The target was a DUF4911 domain-containing protein from Desulfurobacteriaceae.

Target sequence: MKKAIMKGRNLLCKVDVKDIAFLNAIFEWYHEVATVRTKDRKEGLIELWIAPTFYEDALKAIDYLKSGGFVKKFEIVKEVGDDWHKE

Starting nanobody, numbered sequentially along the chain: EVQLVESGGGVVQPGGSLRLSCAASGFTVSKFLMSWVRQAPGKGPEWVSWIFPSRDSTFYADSVKGRFTISRDNSKNTLYLQMNSLRPEDTALYYCARDSGDILDMGMYYSSQGTLVTVSS

Here is the predicted structure of the unmutated complex.
């Protein structure tokens, strides 16, 4: 890779609709790691905009939330492209 | 030193109420994610309520929603759990917990020793 600015990584995730507010609060608390953007509230689709260098921490956070029973569902659907800077 | 000391447990009949208190020292309660956790006999821990820093964002497990209320009194540095309409399945050891606040220690928490709540006829 040529000299380039390190970029964050974005994950499209499927969660229980009832957990969206809770997930917003959790990632606000750990704001260094990622930002939550609701993509489709009715379908429980969110994007997790992961800060540069925090990808593994975000994965650990997802595992913790699932295995600890804080959320019923948190599925990574796919990684999405560089359009996370759009509105 | 972070310390959490809870009180207010006891025996109550179904439909009754109890208020649990958790006095904190060594940190400011309003600056941390705080929660109440319960562990029923033979079961693993269940997080039943959360209160986040600022703006008093509160959340509850479905099993207690509408019946339990988490709150804090910043002047006393104390966390509360008001438990109403208690049922036998609410019988458990209850303790308060503070999230570590450190992303490197995600999932770690400080907790009180616990107070027993027994709901029975």
């Amino acid at each position: 890779m040529k000299k380039a600015i390190m970029k964050g990584r974005n994950l499209l995730c499927k969660v229980d609709v009832k957990d969206i507010a809770f997930l917003n609060a959790i990632f606000e608390w750990y704001h260094e790691v990622a930002t939550v953007r609701t993509k489709d509230r009715k379908e429980g689709l969110i994007e997790l905009w992961i800060a540069p260098t925090f990808y593994e921490d975000a994965l650990k956070a997802i595992d913790y939330l699932k295995s600890g029973g804080f959320v019923k569902k948190f599925e990574i659907v796919k990684e999405v492209g560089d359009d996370w800077h759009k509105e | 030193e972070v310390q959490l000391v809870e009180s207010g447990g006891g025996v109550v009949q179904p439909g009754g109420s109890l208020r649990l208190s958790c006095a904190a020292s060594g940190f400011t309660v309003s600056k941390f994610l705080m929660s109440w956790v319960r562990q029923a006999p033979g079961k693993g821990p269940e997080w039943v309520s959360w209160i986040f820093p600022s703006r008093d964002s509160t959340f509850y497990a479905d099993s207690v929603k509408g019946r339990f209320t988490i709150s804090r009194d910043n002047s006393k540095n104390t966390l509360y759990l008001q438990m109403n309409s208690l049922r036998p399945e609410d019988t458990a050891l209850y303790y308060c917990a503070r999230d570590s606040g450190d992303i490197l220690d995600m999932g770690m928490y400080y907790s009180s020793q616990g107070t027993l709540v027994t709901v029975s006829s």

All structures and effects on binding described here came from prediction, not measurement.

## Mutant 1: F59I

Binder Phe59, at the end of CDR2, lay against the target's helical residues Ala21, Phe22 and Ala25. With F59I, the modelled interface deteriorated sharply, and the starting design remained the running best. The mutant could not be placed reliably on the target, so the cause was uncertain, though isoleucine may have covered this patch less well than a flat ring.

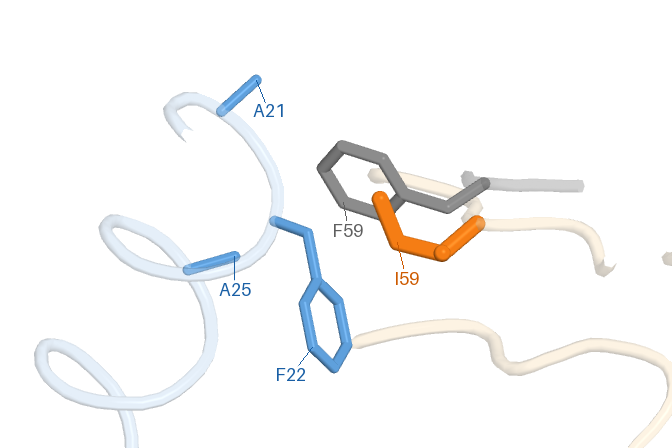
F59I is shown with the old side chain in gray, the new one in orange, and target Ala21, Phe22 and Ala25 in blue. These views use one predicted model apiece and draw its polar contacts as dashes; a bond that most other predictions lack is treated as absent in the text.

## Mutant 2: D99K

D99K reversed the charge of a CDR3 aspartate that hydrogen-bonded to target Trp29 and Tyr30. The change was expected to hurt badly and was dropped. No dependable binding geometry emerged. Lysine's side chain cannot accept hydrogen bonds from an indole NH or a phenolic hydroxyl, which probably contributed.

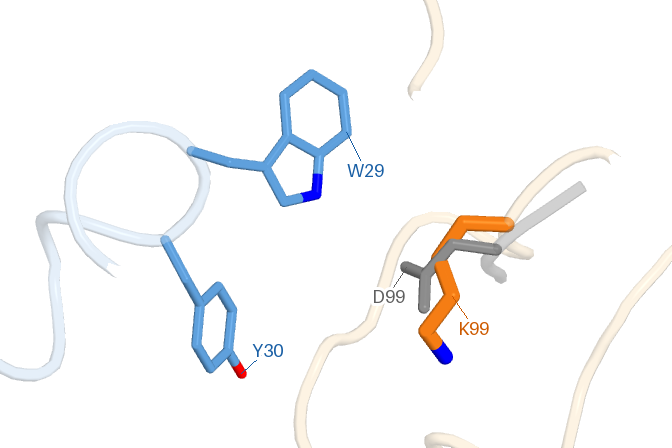
D99K is shown beside target Trp29 and Tyr30.

## Mutant 3: F32W+M106F+M108K

In CDR1, Phe32 touched target Trp29. In CDR3, Met106 rested on target Tyr30, Ala61 and Tyr64, while Met108 had no consistent partner. F32W+M106F+M108K was superior by the score and became the running best.

Trp32 stayed on target Trp29, Phe106 added target Leu65 to the methionine's contacts, and Lys108 still lacked a partner. Binder Ser54 also gained a hydrogen bond to target Glu28. Larger aromatic surfaces plausibly fitted the site better, but no single change could be credited.

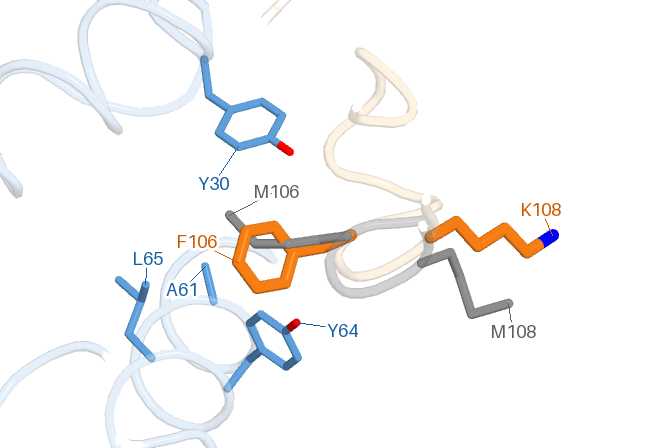
M106F+M108K is shown with target Tyr30, Ala61, Tyr64 and Leu65.

## Mutant 4: D99F

D99F put a nonpolar ring in place of the carboxylate bonded to target Trp29 and Tyr30. The modelled interface deteriorated, so Asp99 stayed. Phe99 only grazed target Trp29, Tyr30 and Tyr64. The backbone of binder Ser100 took over the hydrogen bonding, apparently an inadequate substitute for the aspartate.

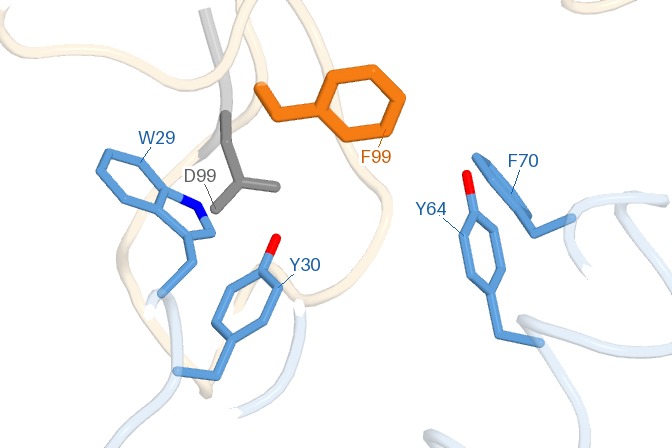
D99F appears among target Trp29, Tyr30, Tyr64 and Phe70.

## Mutant 5: L104R

Leu104 in CDR3 sat against an acidic target residue, Asp57. L104R improved the modelled interface and was carried forward. Arg104 formed a salt bridge with Asp57 and also leaned on target Phe54, while binder Asp99 added packing against target Trp29. Arginine probably suited the spot by offering both a complementary charge and a long side chain to lay against the ring.

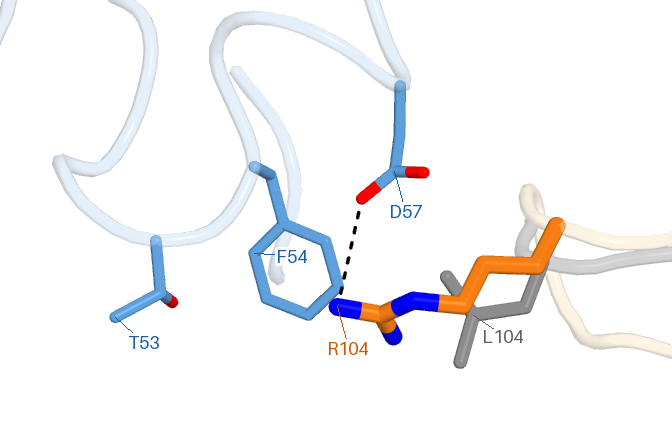
L104R is drawn with target Thr53, Phe54 and Asp57.

## Mutant 6: K31S+R55G+F106P

Binder Lys31 brushed target Trp29, binder Arg55 formed a salt bridge with target Glu28, and binder Phe106 contacted target Ile26, Tyr30, Ala61, Tyr64 and Leu65. By the score, K31S+R55G+F106P was far inferior to the running best.

Ser31 remained marginal, Gly55 lost the salt bridge, and Pro106 kept only target Ala61. Binder Asp99 gained packing on target Tyr30, but binder Ile103 left target Asp57. The missing ring, the missing charge pair and proline's backbone constraint could each have contributed.

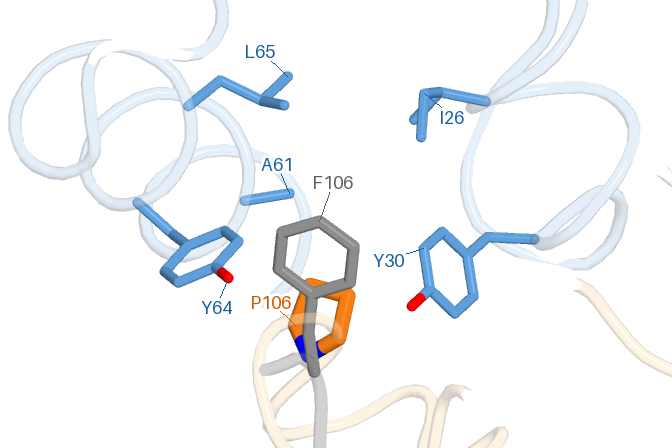
F106P is shown with target Ile26, Tyr30, Ala61, Tyr64 and Leu65.

## Mutant 7: F59N+D99Y+F106V

F59N+D99Y+F106V replaced the ring over target Ala21, Phe22 and Ala25, the aspartate bonded to target Trp29 and Tyr30, and the ring reaching from target Ile26 to Leu65. The combination was expected to hurt severely and was discarded.

The nanobody shifted on the target. Asn59 had no lasting contact, Tyr99 met target Ile26, and Val106 lay against target Phe27, Tyr30, Val33 and Ala61. Binder Trp50 traded target Phe70 for Ala21, and binder Phe52 lost target Phe22 and Ile26. Replacing several anchors at once likely undid the original fit.

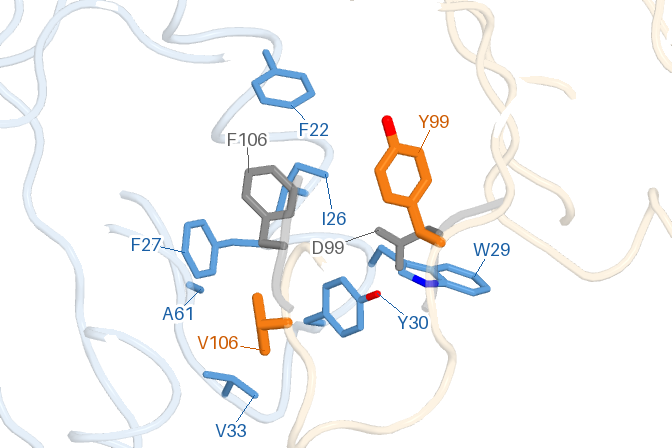
D99Y+F106V is shown near target Ile26, Phe27, Trp29, Tyr30, Val33 and Ala61, with the old binder laid onto the new pose.

## Mutant 8: W50I+I103M+R104L

Trp50, at the start of CDR2, touched target Phe22 and Phe70. In CDR3, Ile103 contacted target Tyr30, Val33, Phe54, Asp57 and Ala61, and Arg104 engaged target Phe54 and Asp57. Under W50I+I103M+R104L the modelled interface deteriorated greatly, and none of the changes was kept.

Ile50 retained the tryptophan's partners, Met103 exchanged target Phe54 and Asp57 for Phe27, and Leu104 touched Asp57 without a salt bridge. Binder Phe106 also lost target Ala61. Undoing L104R probably explained part of the decline, but the other changes could not be judged separately.

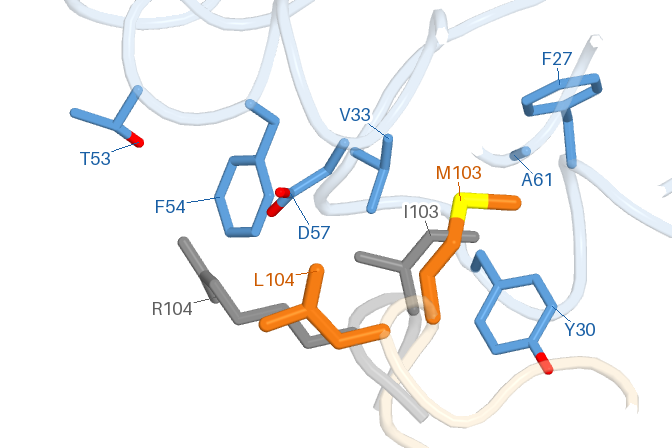
I103M+R104L appears with target Phe27, Tyr30, Val33, Phe54, Asp57 and Ala61.

## Mutant 9: F52Y

F52Y added a hydroxyl to a CDR2 ring nestled among target Phe22, Ala25, Ile26 and Trp29. This mutant was far inferior by the score, and Phe52 stayed. Tyr52 hydrogen-bonded to the backbone of target Trp29 and reached Glu28, but gave up Phe22 and Ile26. Satisfying the hydroxyl seemed to draw the ring out of its hydrophobic seat, at a cost the new bond did not repay.

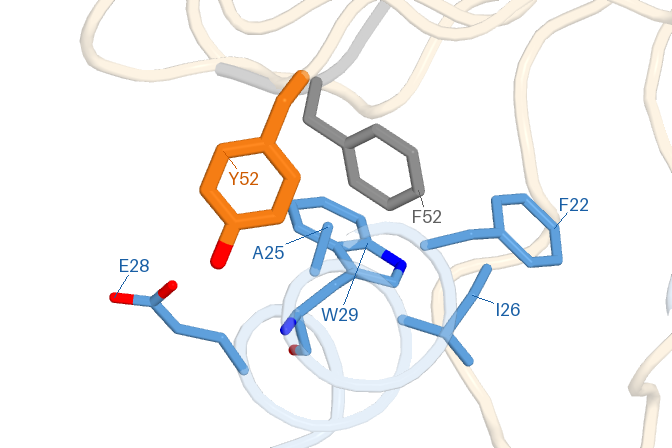
F52Y is drawn against target Phe22, Ala25, Ile26, Glu28 and Trp29.

## Mutant 10: G101E

Gly101 in CDR3 made only glancing contact with target Trp29, Tyr30 and Glu32. G101E was expected to hurt and was not adopted. Glu101 rested on Trp29, but binder Asp99 lost its hydrogen bonds to target Trp29 and Tyr30, which passed to the backbone of binder Ser100. A side chain here probably disturbed the loop shape that positioned Asp99.

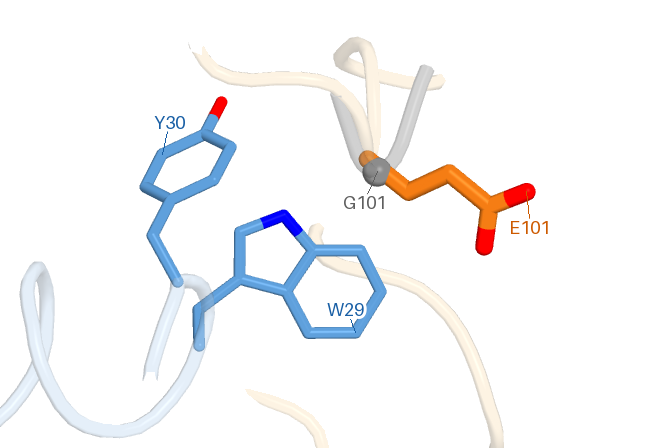
G101E is shown next to target Trp29 and Tyr30.

## Mutant 11: P53I+G101W+D102L

Pro53 in CDR2 lay on target Trp29, while binder Gly101 and Asp102 skimmed the surface around target Tyr30. With P53I+G101W+D102L, the modelled interface deteriorated steeply, leaving the running best unchanged. The predicted placement was too uncertain for contacts to explain the result. Replacing both a proline and a glycine may have reshaped the loops.

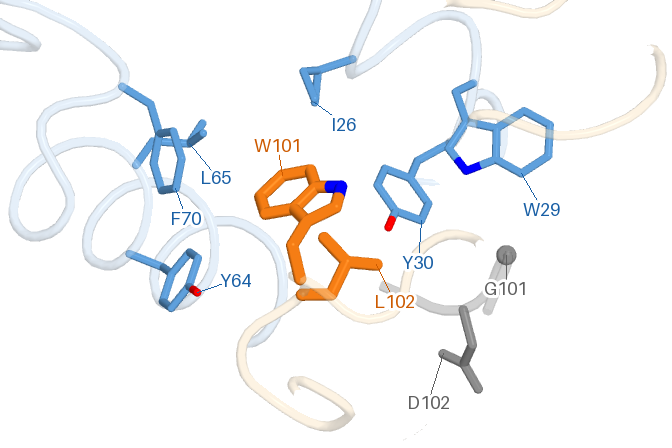
G101W+D102L is laid onto the earlier design's pose, near target Ile26, Trp29, Tyr30, Tyr64, Leu65 and Phe70.

## Mutant 12: G101I

G101I placed a branched, nonpolar side chain where glycine had lightly touched target Trp29, Tyr30 and Glu32. It was far inferior by the score and was set aside. Ile101 contacted Trp29, and binder Asp99 again ceded its hydrogen bonds to the Ser100 backbone. Seeing the same rearrangement with glutamate and isoleucine suggested that the loop needed glycine's small size or backbone freedom.

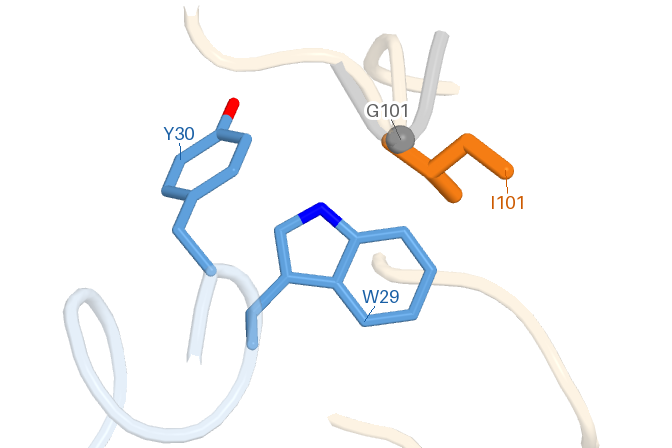
G101I appears beside target Trp29 and Tyr30.

## Mutant 13: L33W

Leu33 in CDR1 touched only target Trp29. L33W was expected to help and joined the running best. Trp33 spanned target Ile26, Trp29 and Tyr30, and the backbone of binder Asp102 gained a hydrogen bond to Tyr30. The broad indole likely filled this area more completely, outweighing the packing lost between binder Asp99 and target Trp29 and between binder Ile103 and target Ala61.

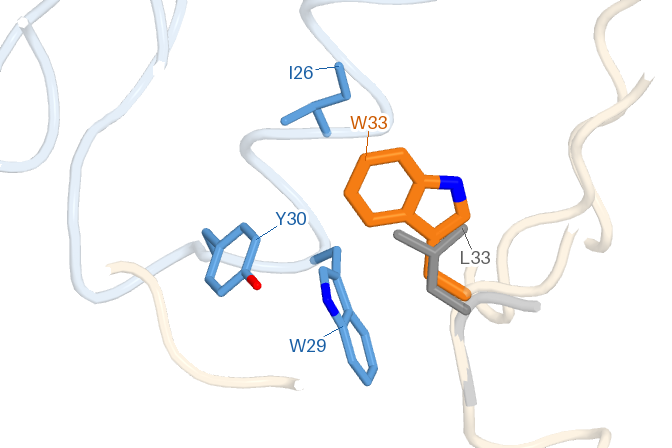
L33W is shown with target Ile26, Trp29 and Tyr30.

## Mutant 14: G107F

Gly107 in CDR3 hydrogen-bonded through its backbone to target Tyr64. The modelled interface deteriorated with G107F, so glycine was retained. Phe107 lay against target Tyr64, Leu65 and Phe70, but the backbone bond disappeared, as did that between binder Asp102 and target Tyr30. Making room for the ring may have moved the loop out of alignment.

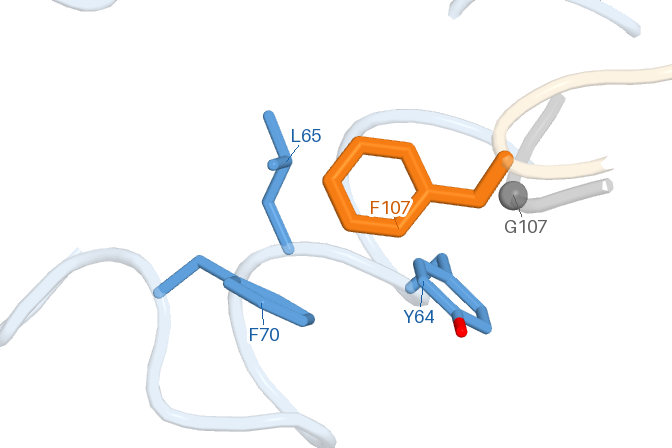
G107F is drawn with target Tyr64, Leu65 and Phe70.

## Mutant 15: W33V

W33V shrank the binder side chain covering target Ile26, Trp29 and Tyr30. By the score it was inferior, and Trp33 stayed. The valine reached only Trp29, and binder Asp102 lost its backbone bond to Tyr30. This resembled the earlier leucine, suggesting that smaller aliphatic residues could not span the patch.

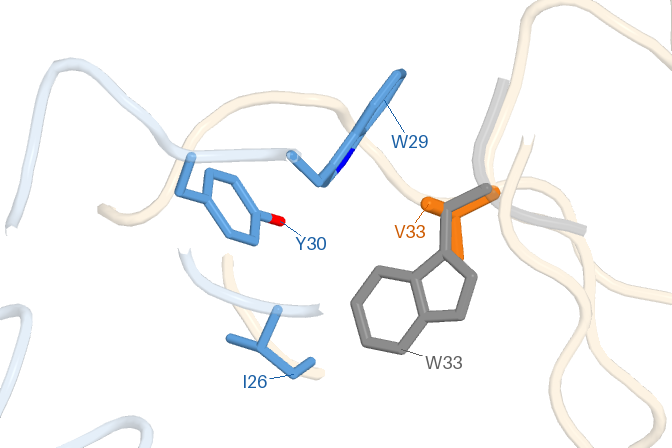
W33V appears against target Ile26, Trp29 and Tyr30.

## Mutant 16: W33G

W33G removed the same side chain from target Ile26, Trp29 and Tyr30 altogether. It was expected to hurt greatly and was rejected. Gly33 scarcely reached Trp29, and binder Asp102 again lost its bond, although binder Phe59 and binder Ala61 picked up target Phe70. The results at this position were consistent with a need for bulk.

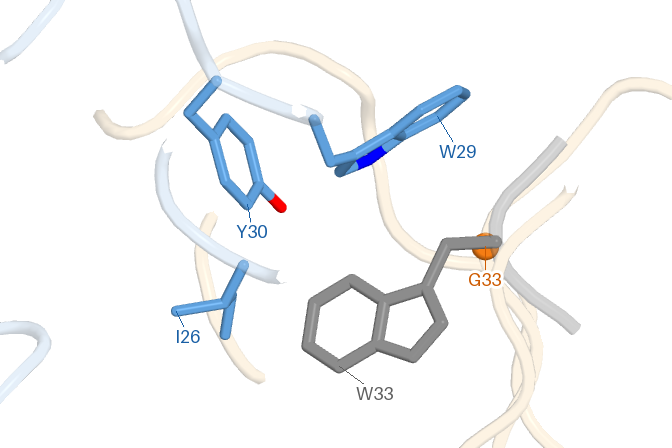
W33G is shown near target Ile26, Trp29 and Tyr30.

## Mutant 17: R104K

In the model of the running best, binder Arg104 now only brushed target Phe54 and Asp57. R104K was about level by the score, so arginine was kept. Lys104 formed a salt bridge with Asp57. Either positive residue appeared to serve, although arginine's own salt bridge had not persisted across models.

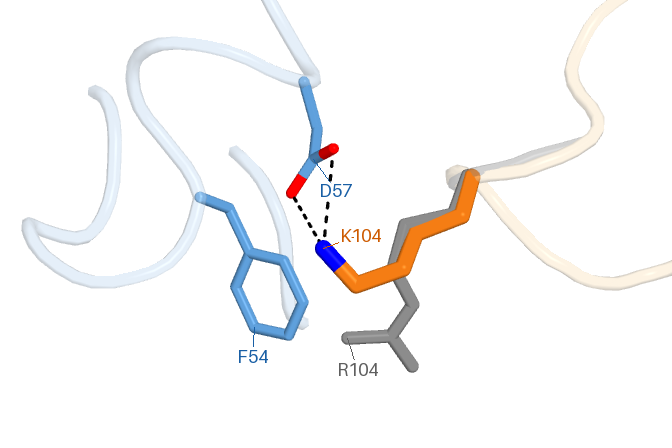
R104K is drawn beside target Phe54 and Asp57.

## The overall best design

The best design carried F32W+L33W+L104R+M106F+M108K. It was far superior to the start by the score, and its interface was predicted with confidence.

Final sequence: EVQLVESGGGVVQPGGSLRLSCAASGFTVSKWWMSWVRQAPGKGPEWVSWIFPSRDSTFYADSVKGRFTISRDNSKNTLYLQMNSLRPEDTALYYCARDSGDIRDFGKYYSSQGTLVTVSS

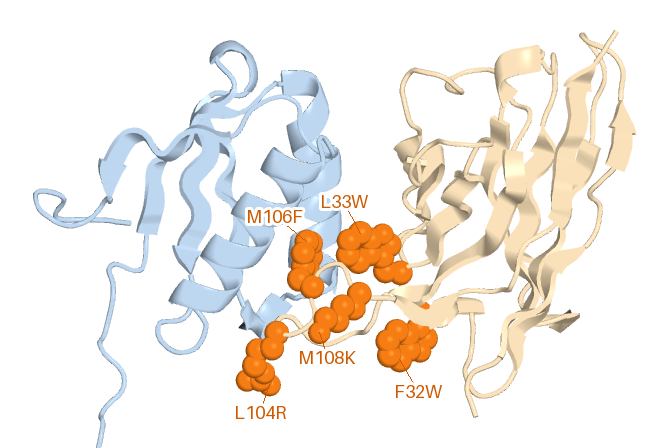
The final complex is shown with the target in pale blue, the binder in pale orange, and side chains that differ from the start as orange spheres.

## What the predictions favored

The predictions favored aromatic coverage of the target surface from Ala21 to Tyr30. Single changes supported tryptophan at binder position 33 and phenylalanine at 52 and 59, while Trp32 and Pro53 added contact with target Trp29. Binder Phe106 bridged to the helix bearing target Ala61, Tyr64 and Leu65, though it was never varied alone. Binder Trp47 and Trp50 covered target Phe70, and binder Ile103 lay among target Tyr30, Val33, Phe54 and Asp57.

Among polar residues, the models preferred aspartate at binder position 99, bonded to target Trp29 and Tyr30, and arginine or lysine at 104, near target Asp57. The final model also paired binder Ser54 with target Glu28 and binder Asp62 with target Lys72, but neither position was varied.

The predictions argued against shrinking binder Trp33, adding a hydroxyl to Phe52, or replacing Phe59 or Asp99. They also favored keeping glycine at 101 and 107, where added side chains gained packing but cost CDR3 some of its existing hydrogen bonds to the target.